This site on the Aphanomyces stellatus protein Aste57867_4894 poses a problem of mixed chemistry. Its helices display aromatic and aliphatic side chains beside charged ones, so a binder must cover greasy surface without leaving polar groups stranded away from water.

The target sequence: MGVGTYRWMAPEVLAFRHYTIAVDVFSFGVLLSELDTHQIPYSDKQSGHGNRMSDAAIVSEVLRSGLRPTFSSSCPQWLMNLASECMAGEASQRPEPVGIVSSLSNHLALLRNEGNFPGCT

The starting design, a helical minibinder of 71 residues: MEELIKKLEEVGKKPPSLEEQLAILIELASYYQRVAERKGLSEEEKKKFHEKSLKFIQLFSEYIRKFYRNQ

Modelled complex:
Amino acid sequence: MGVGTYRWMAPEVLAFRHYTIAVDVFSFGVLLSELDTHQIPYSDKQSGHGNRMSDAAIVSEVLRSGLRPTFSSSCPQWLMNLASECMAGEASQRPEPVGIVSSLSNHLALLRNEGNFPGCT
Amino acid sequence: MEELIKKLEEVGKKPPSLEEQLAILIELASYYQRVAERKGLSEEEKKKFHEKSLKFIQLFSEYIRKFYRNQ
Repeated sequence: MGVGTYRWMAPEVLAFRHYTIAVDVFSFGVLLSELDTHQIPYSDKQSGHGNRMSDAAIVSEVLRSGLRPTFSSSCPQWLMNLASECMAGEASQRPEPVGIVSSLSNHLALLRNEGNFPGCT
Repeated sequence: MEELIKKLEEVGKKPPSLEEQLAILIELASYYQRVAERKGLSEEEKKKFHEKSLKFIQLFSEYIRKFYRNQ
């Protein structure tokens, strides 16, 4: 069941190692990048020949080179930081789910208040 | 998980706002928190959870792209 989902998989899943909830945190991080790009992860990556990277090449670069989704130049810093933390290569460096909930909840609250606090004071 | 998938199907009929996207993702992260806190899960139960999580993530990914195509 990993076929067609490779782009969201943590390195330890791709390497057939033991895994924990931290693998879901990694996949969550990949999804967070899509809030910025609105594109299939890695669709902007090319091989050395200018062709789109194959799934096999993507898996290899994720495992060997730490390949990760690219964020746009307009990506809010908080979103880029959270997604990058979630996509840490080492499972122990990824945030706990409770930390993700807290971070997202704080930013959702700020987003809701921006409409009511236009910054013209 | 099934409740969250149903919620996504309902909102997937409209263009997503960032607020709606974050609200759904907070629920997903909350679900991860509850699973991480549970004890006594078998390896098979953990594997099924991970499969469902990836399925949801792919559905949400499709939802995002449906309304924000950059072609």

Every structure and outcome here reflects a computational prediction of the interface, and none is an experimental measurement. Replacements are always in the binder, and each design is built from and compared with the baseline, the best design so far.

Q: What does L25I/A29S/F49Y/I57F, spread over binder helices 2 and 3, do to the complex?

A: It is predicted to destabilize it severely. In the baseline, binder L25 and A29 meet target F28, F49 meets target I21 and D24, and I57 lies against target W8, S27 and L31. The variant cannot be placed reliably, so its contacts are unknown, and no single replacement can be blamed.

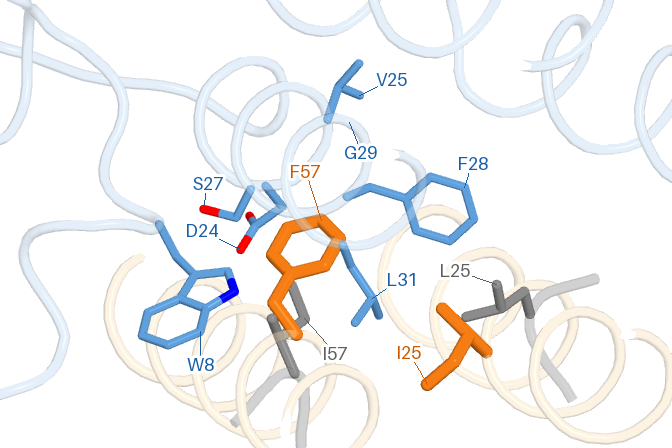
I57F and L25I overlaid on the baseline pose near target W8, F28 and L31, with old side chains gray, new ones orange and target residues blue. Each close-up shows one of several predicted models, with close polar atoms joined by dashes; some don't hold up in repeat predictions, and the text doesn't count them.

Q: How does Y32Q, in helix 2, compare?

A: It scores below the baseline. The tyrosine spans target I21, D24, F28 and P97. Glutamine hydrogen-bonds to the target D24 backbone but gives up I21 and F28, and binder S53 loses its bond to D24. The new bond apparently cannot repay the loss of the ring.

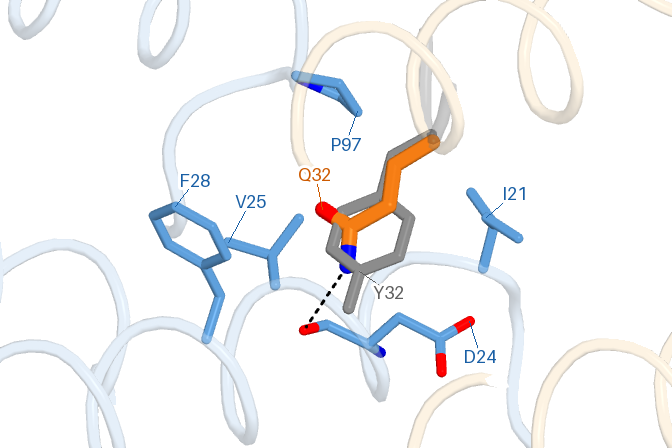
Y32Q beside target I21, D24, F28 and P97.

Q: What follows from L25K/A29S/Q33E/I64F?

A: This is expected to be a much weaker binder, and it has no dependable docked position. The original residues at 25, 29 and 33 cover target F28, L35, V98 and I100, while binder I64 meets target E34 and H38. Polar groups facing that nonpolar stretch are a plausible cause, though the effects cannot be separated.

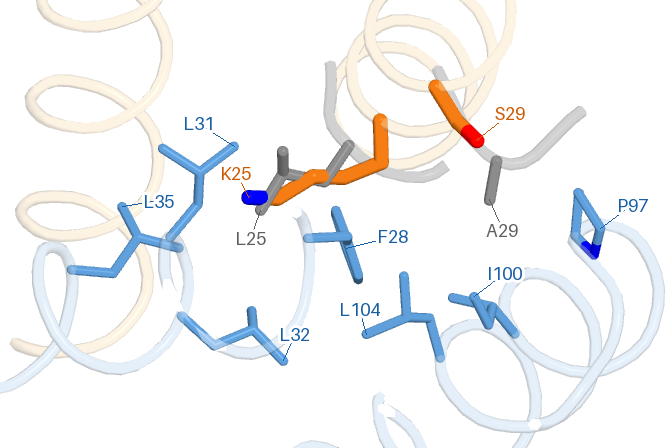
L25K and A29S with target F28, L35 and I100.

Q: Where does L18P/Y32R/A36V/L54V land?

A: Far below the baseline. Proline loses the leucine's contact with target L111, and arginine holds target D24 but leaves I21, F28 and P97. Binder V36 still meets target I21, while position 54 shifts from target M9 to T5. Reduced nonpolar coverage may explain the combined result.

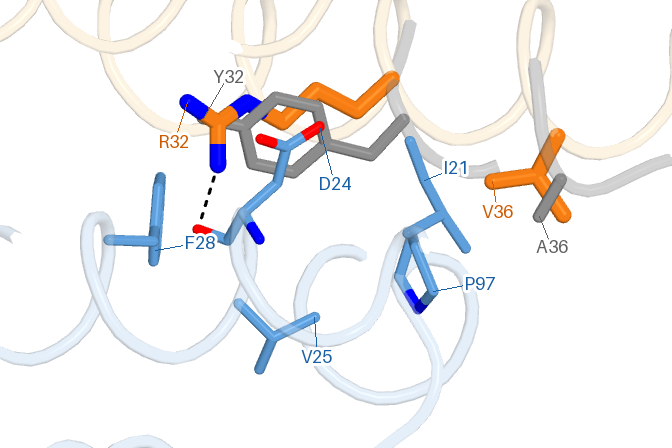
Y32R and A36V near target I21, D24 and F28.

Q: What is the effect of L25D/I26Y/Y32R/S61K?

A: Strong destabilization is predicted, with no trustworthy arrangement to inspect. Charges replace binder L25 and Y32, both neighbors of target F28. Position 26 grows bulkier beside target L104, and the serine that bonds to target E34 is gone. Any of these could contribute.

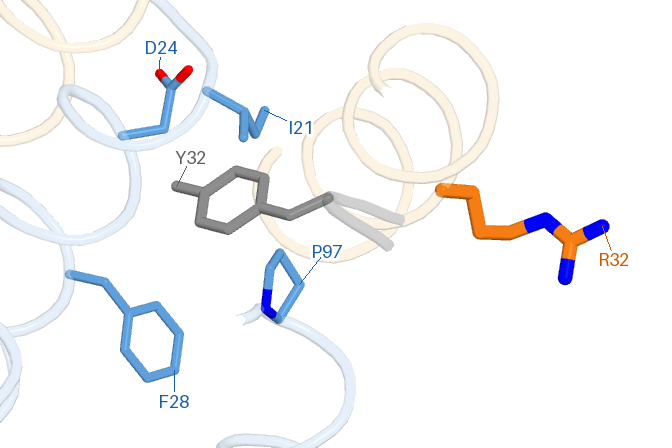
Y32R overlaid on the baseline pose beside target I21, D24, F28 and P97.

Q: How does L18M/Y31D/E43Q/K46M fare?

A: It is predicted to stabilize the complex and becomes the baseline. In helix 3, binder E43 only grazes target H18, whereas Q43 rests against H18 and Y19 and hydrogen-bonds to the Y19 backbone. Binder M46 covers target Y19, T20 and I21, where lysine has no lasting contact. Binder M18 keeps target L111, and position 31 stays off the interface. The wider footprint probably explains the gain, although no replacement is tested alone.

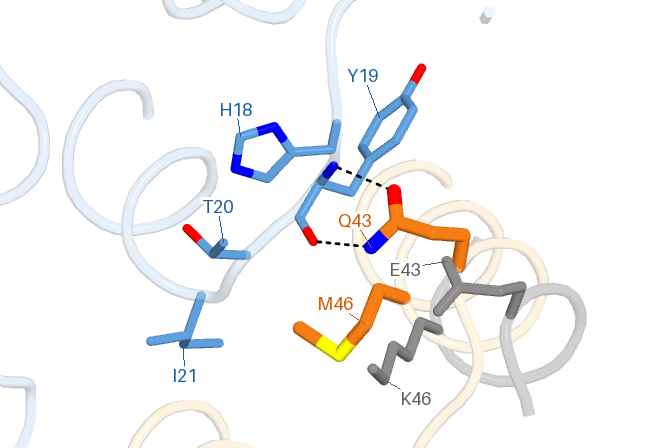
K46M and E43Q with target H18, Y19, T20 and I21.

Q: What happens with E19Q, in helix 2?

A: It scores about level and is not kept. The salt bridge to target R112 disappears, while glutamine retains target L108 and adds L111. That charge pair seems dispensable.

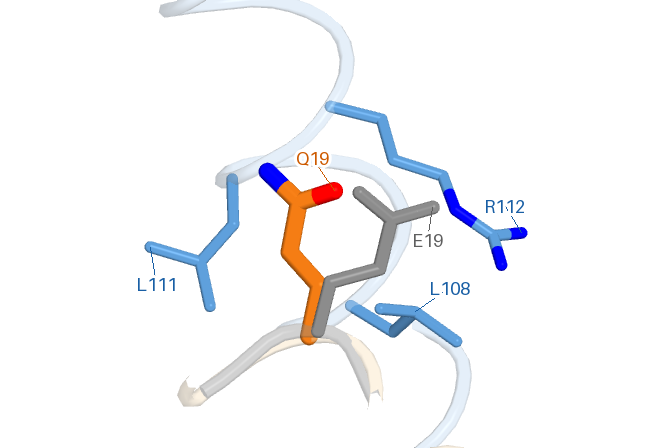
E19Q near target L108, L111 and R112.

Q: And with L25E, farther along that helix?

A: A far weaker binder is expected, with no reliable placement. Leucine sits among target F28, L31 and L35. A carboxylate there would presumably shed water without finding a polar partner.

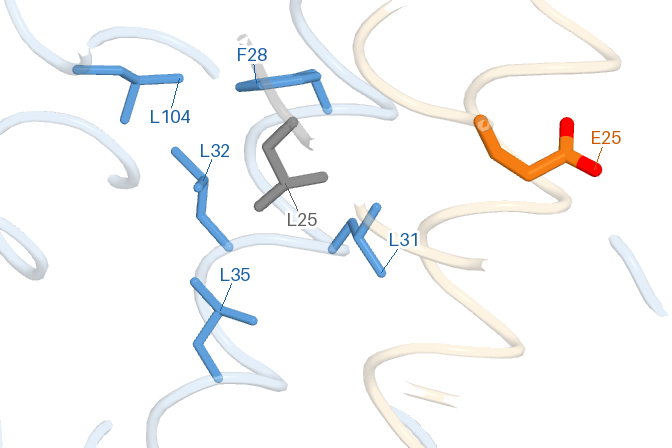
L25E overlaid on the baseline pose among target F28, L31 and L35.

Q: What does S53K, in helix 3, change?

A: Predicted stability hardly moves, and the baseline stands. Serine's hydrogen bond to target D24 gives way to a glancing lysine contact. Binder Y32 gains a bond to the D24 backbone, which may compensate.

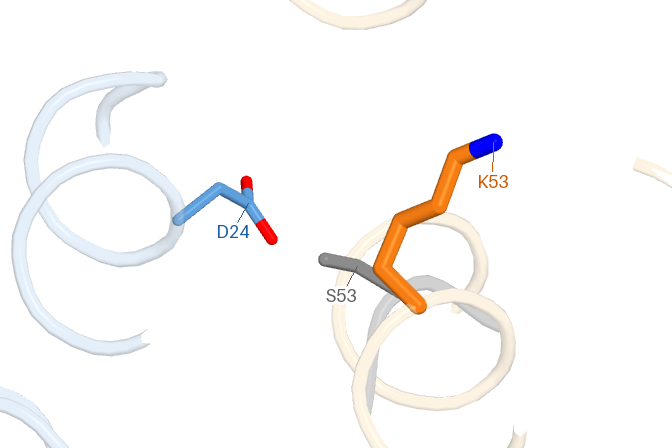
S53K beside target D24.

Q: How does E19A/I26F/F49Y/Y68M score?

A: Far below the baseline, and its docking is uncertain. The original residues at 19 and 26 share target L108, while 49 meets target I21 and D24, and 68 meets target H38. The larger side chains at 26 and 49 might crowd the interface, but no contacts are available to confirm it.

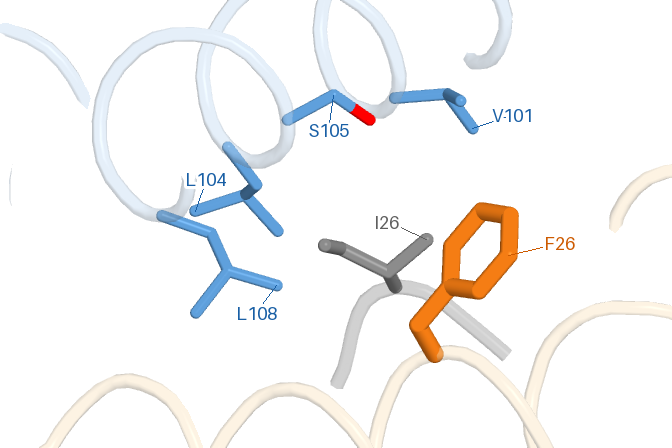
I26F overlaid on the baseline pose near target V101, L104, S105 and L108.

Q: What about I26M alone?

A: It roughly ties, so isoleucine stays. Methionine keeps target L104 and S105 and trades L108 for V101. A flexible nonpolar chain seems able to cover this surface equally well.

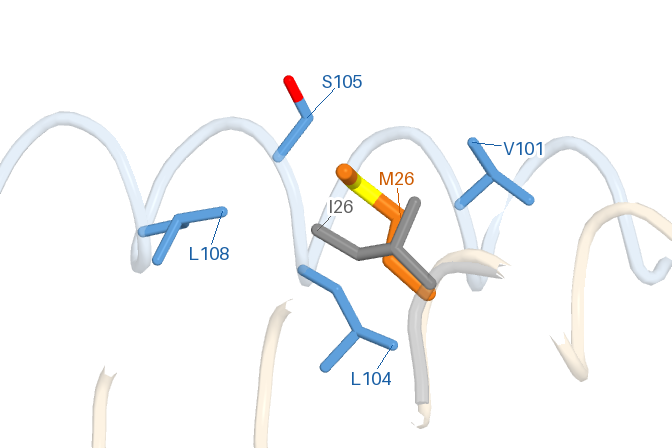
I26M with target V101, L104, S105 and L108.

Q: What comes of L25A?

A: Expected binding is essentially unchanged, as is the baseline. Alanine still touches target F28 but cannot reach L31 or L35, suggesting that leucine's full bulk is unnecessary.

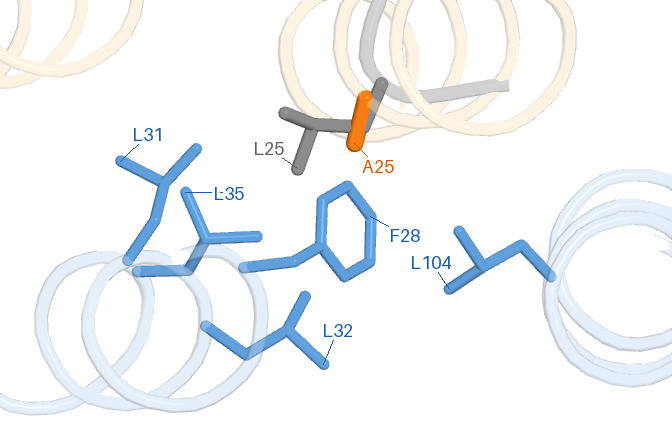
L25A facing target F28, L31 and L35.

Q: How does L25I behave by itself?

A: It scores on a par with the baseline and is not adopted. Isoleucine keeps target F28 and exchanges L31 and L35 for L104. This replacement alone is therefore unlikely to explain the result of L25I/A29S/F49Y/I57F.

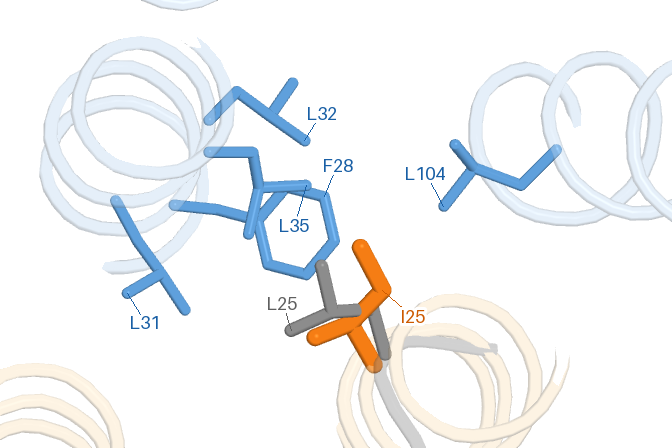
L25I among target F28, L31, L35 and L104.

Q: What does Y32R do on its own?

A: It is predicted to destabilize the complex greatly. Yet arginine retains target I21, D24, F28 and P97 and adds a bond to the D24 backbone, so the contacts do not explain the drop. Taken with Y32Q, it suggests that this largely nonpolar spot prefers an aromatic ring to a flexible polar chain.

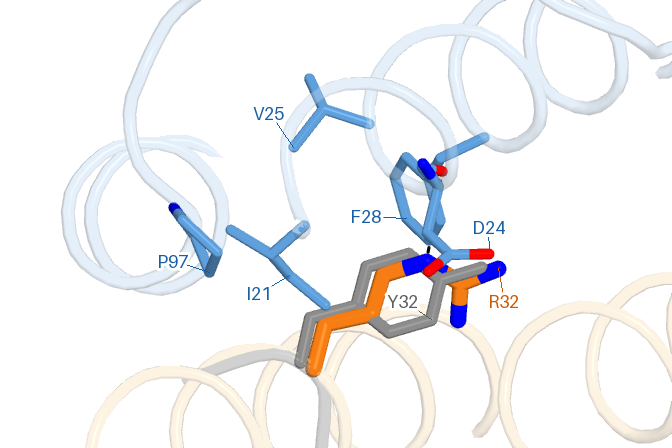
Y32R with target I21, D24, F28 and P97.

Q: What is the outcome of R69G, in the loop after helix 3?

A: The design scores above the baseline and replaces it. Arginine has no persistent target contact, and glycine merely brushes target H38 and Q39, which explains little. Extra backbone freedom or removal of a charge might help.

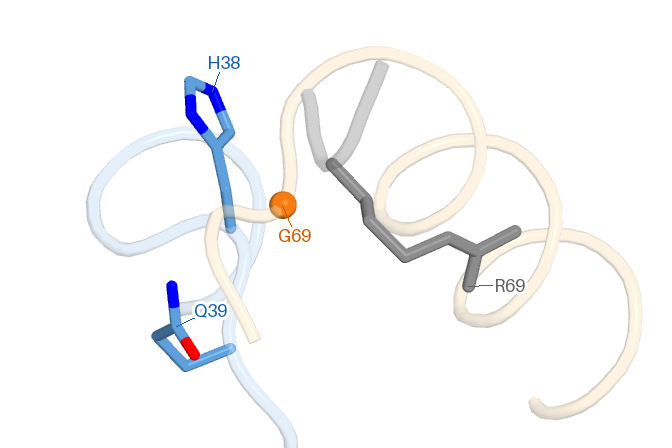
R69G near target H38 and Q39.

Q: How does Q43A, in helix 3, compare?

A: It is expected to be a weaker binder, so glutamine stays. Alanine loses target H18 and Y19, including the backbone hydrogen bond, and binder M46 also lets go of target Y19, T20 and I21. Glutamine appears to anchor this end of the helix.

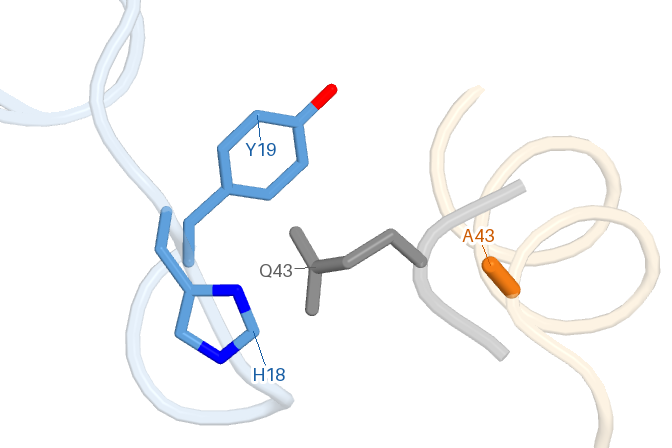
Q43A beside target H18 and Y19.

Q: Where does L25K alone fall?

A: It scores far below the baseline and is dropped. Lysine keeps target F28 and L35 and adds L32, while binder M18, L22 and I26 lose target L111, W78 and S105, respectively. Since alanine and isoleucine are tolerated and glutamate is not, the likely cost is burying a charge of either sign.

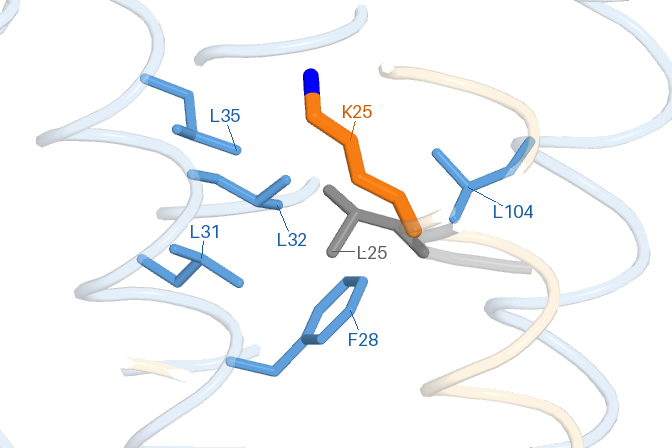
L25K among target F28, L32 and L35.

The best design overall is L18M/Y31D/E43Q/K46M/R69G. It scores far above the start, and its interface is predicted with confidence.

Its sequence: MEELIKKLEEVGKKPPSMEEQLAILIELASDYQRVAERKGLSQEEMKKFHEKSLKFIQLFSEYIRKFYGNQ

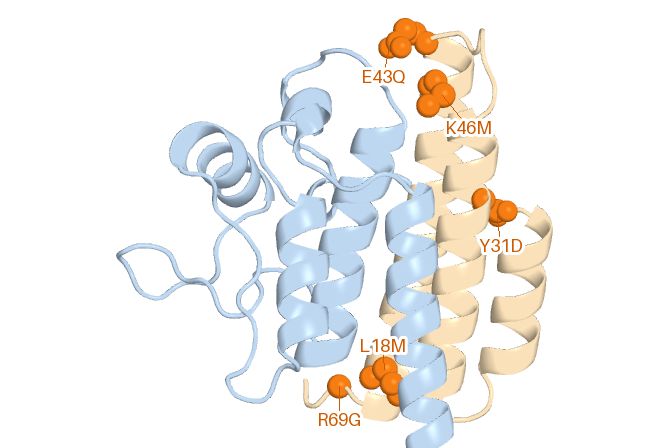
The final complex, with the target pale blue, the binder pale orange and side chains that differ from the start as orange spheres.

The predictions favor a binder whose helix 2 lays nonpolar side chains at 22, 25, 26 and 29 over target F28, L35, L104 and L108. Position 25 accepts leucine, isoleucine or alanine, 26 accepts isoleucine or methionine, and tyrosine is the best residue tried at 32. On helix 3, they favor glutamine at 43 bonding to the target Y19 backbone, accompanied by methionine at 46, with glycine at 69 in the following loop. Binder H50 and S53 pair with target D24, and binder S61 and R65 with target E34, although the bond from 53 appears expendable, as does the salt bridge from binder position 19. The clearest things to avoid are a charge at 25, glutamine or arginine at 32, and trimming 43 to alanine.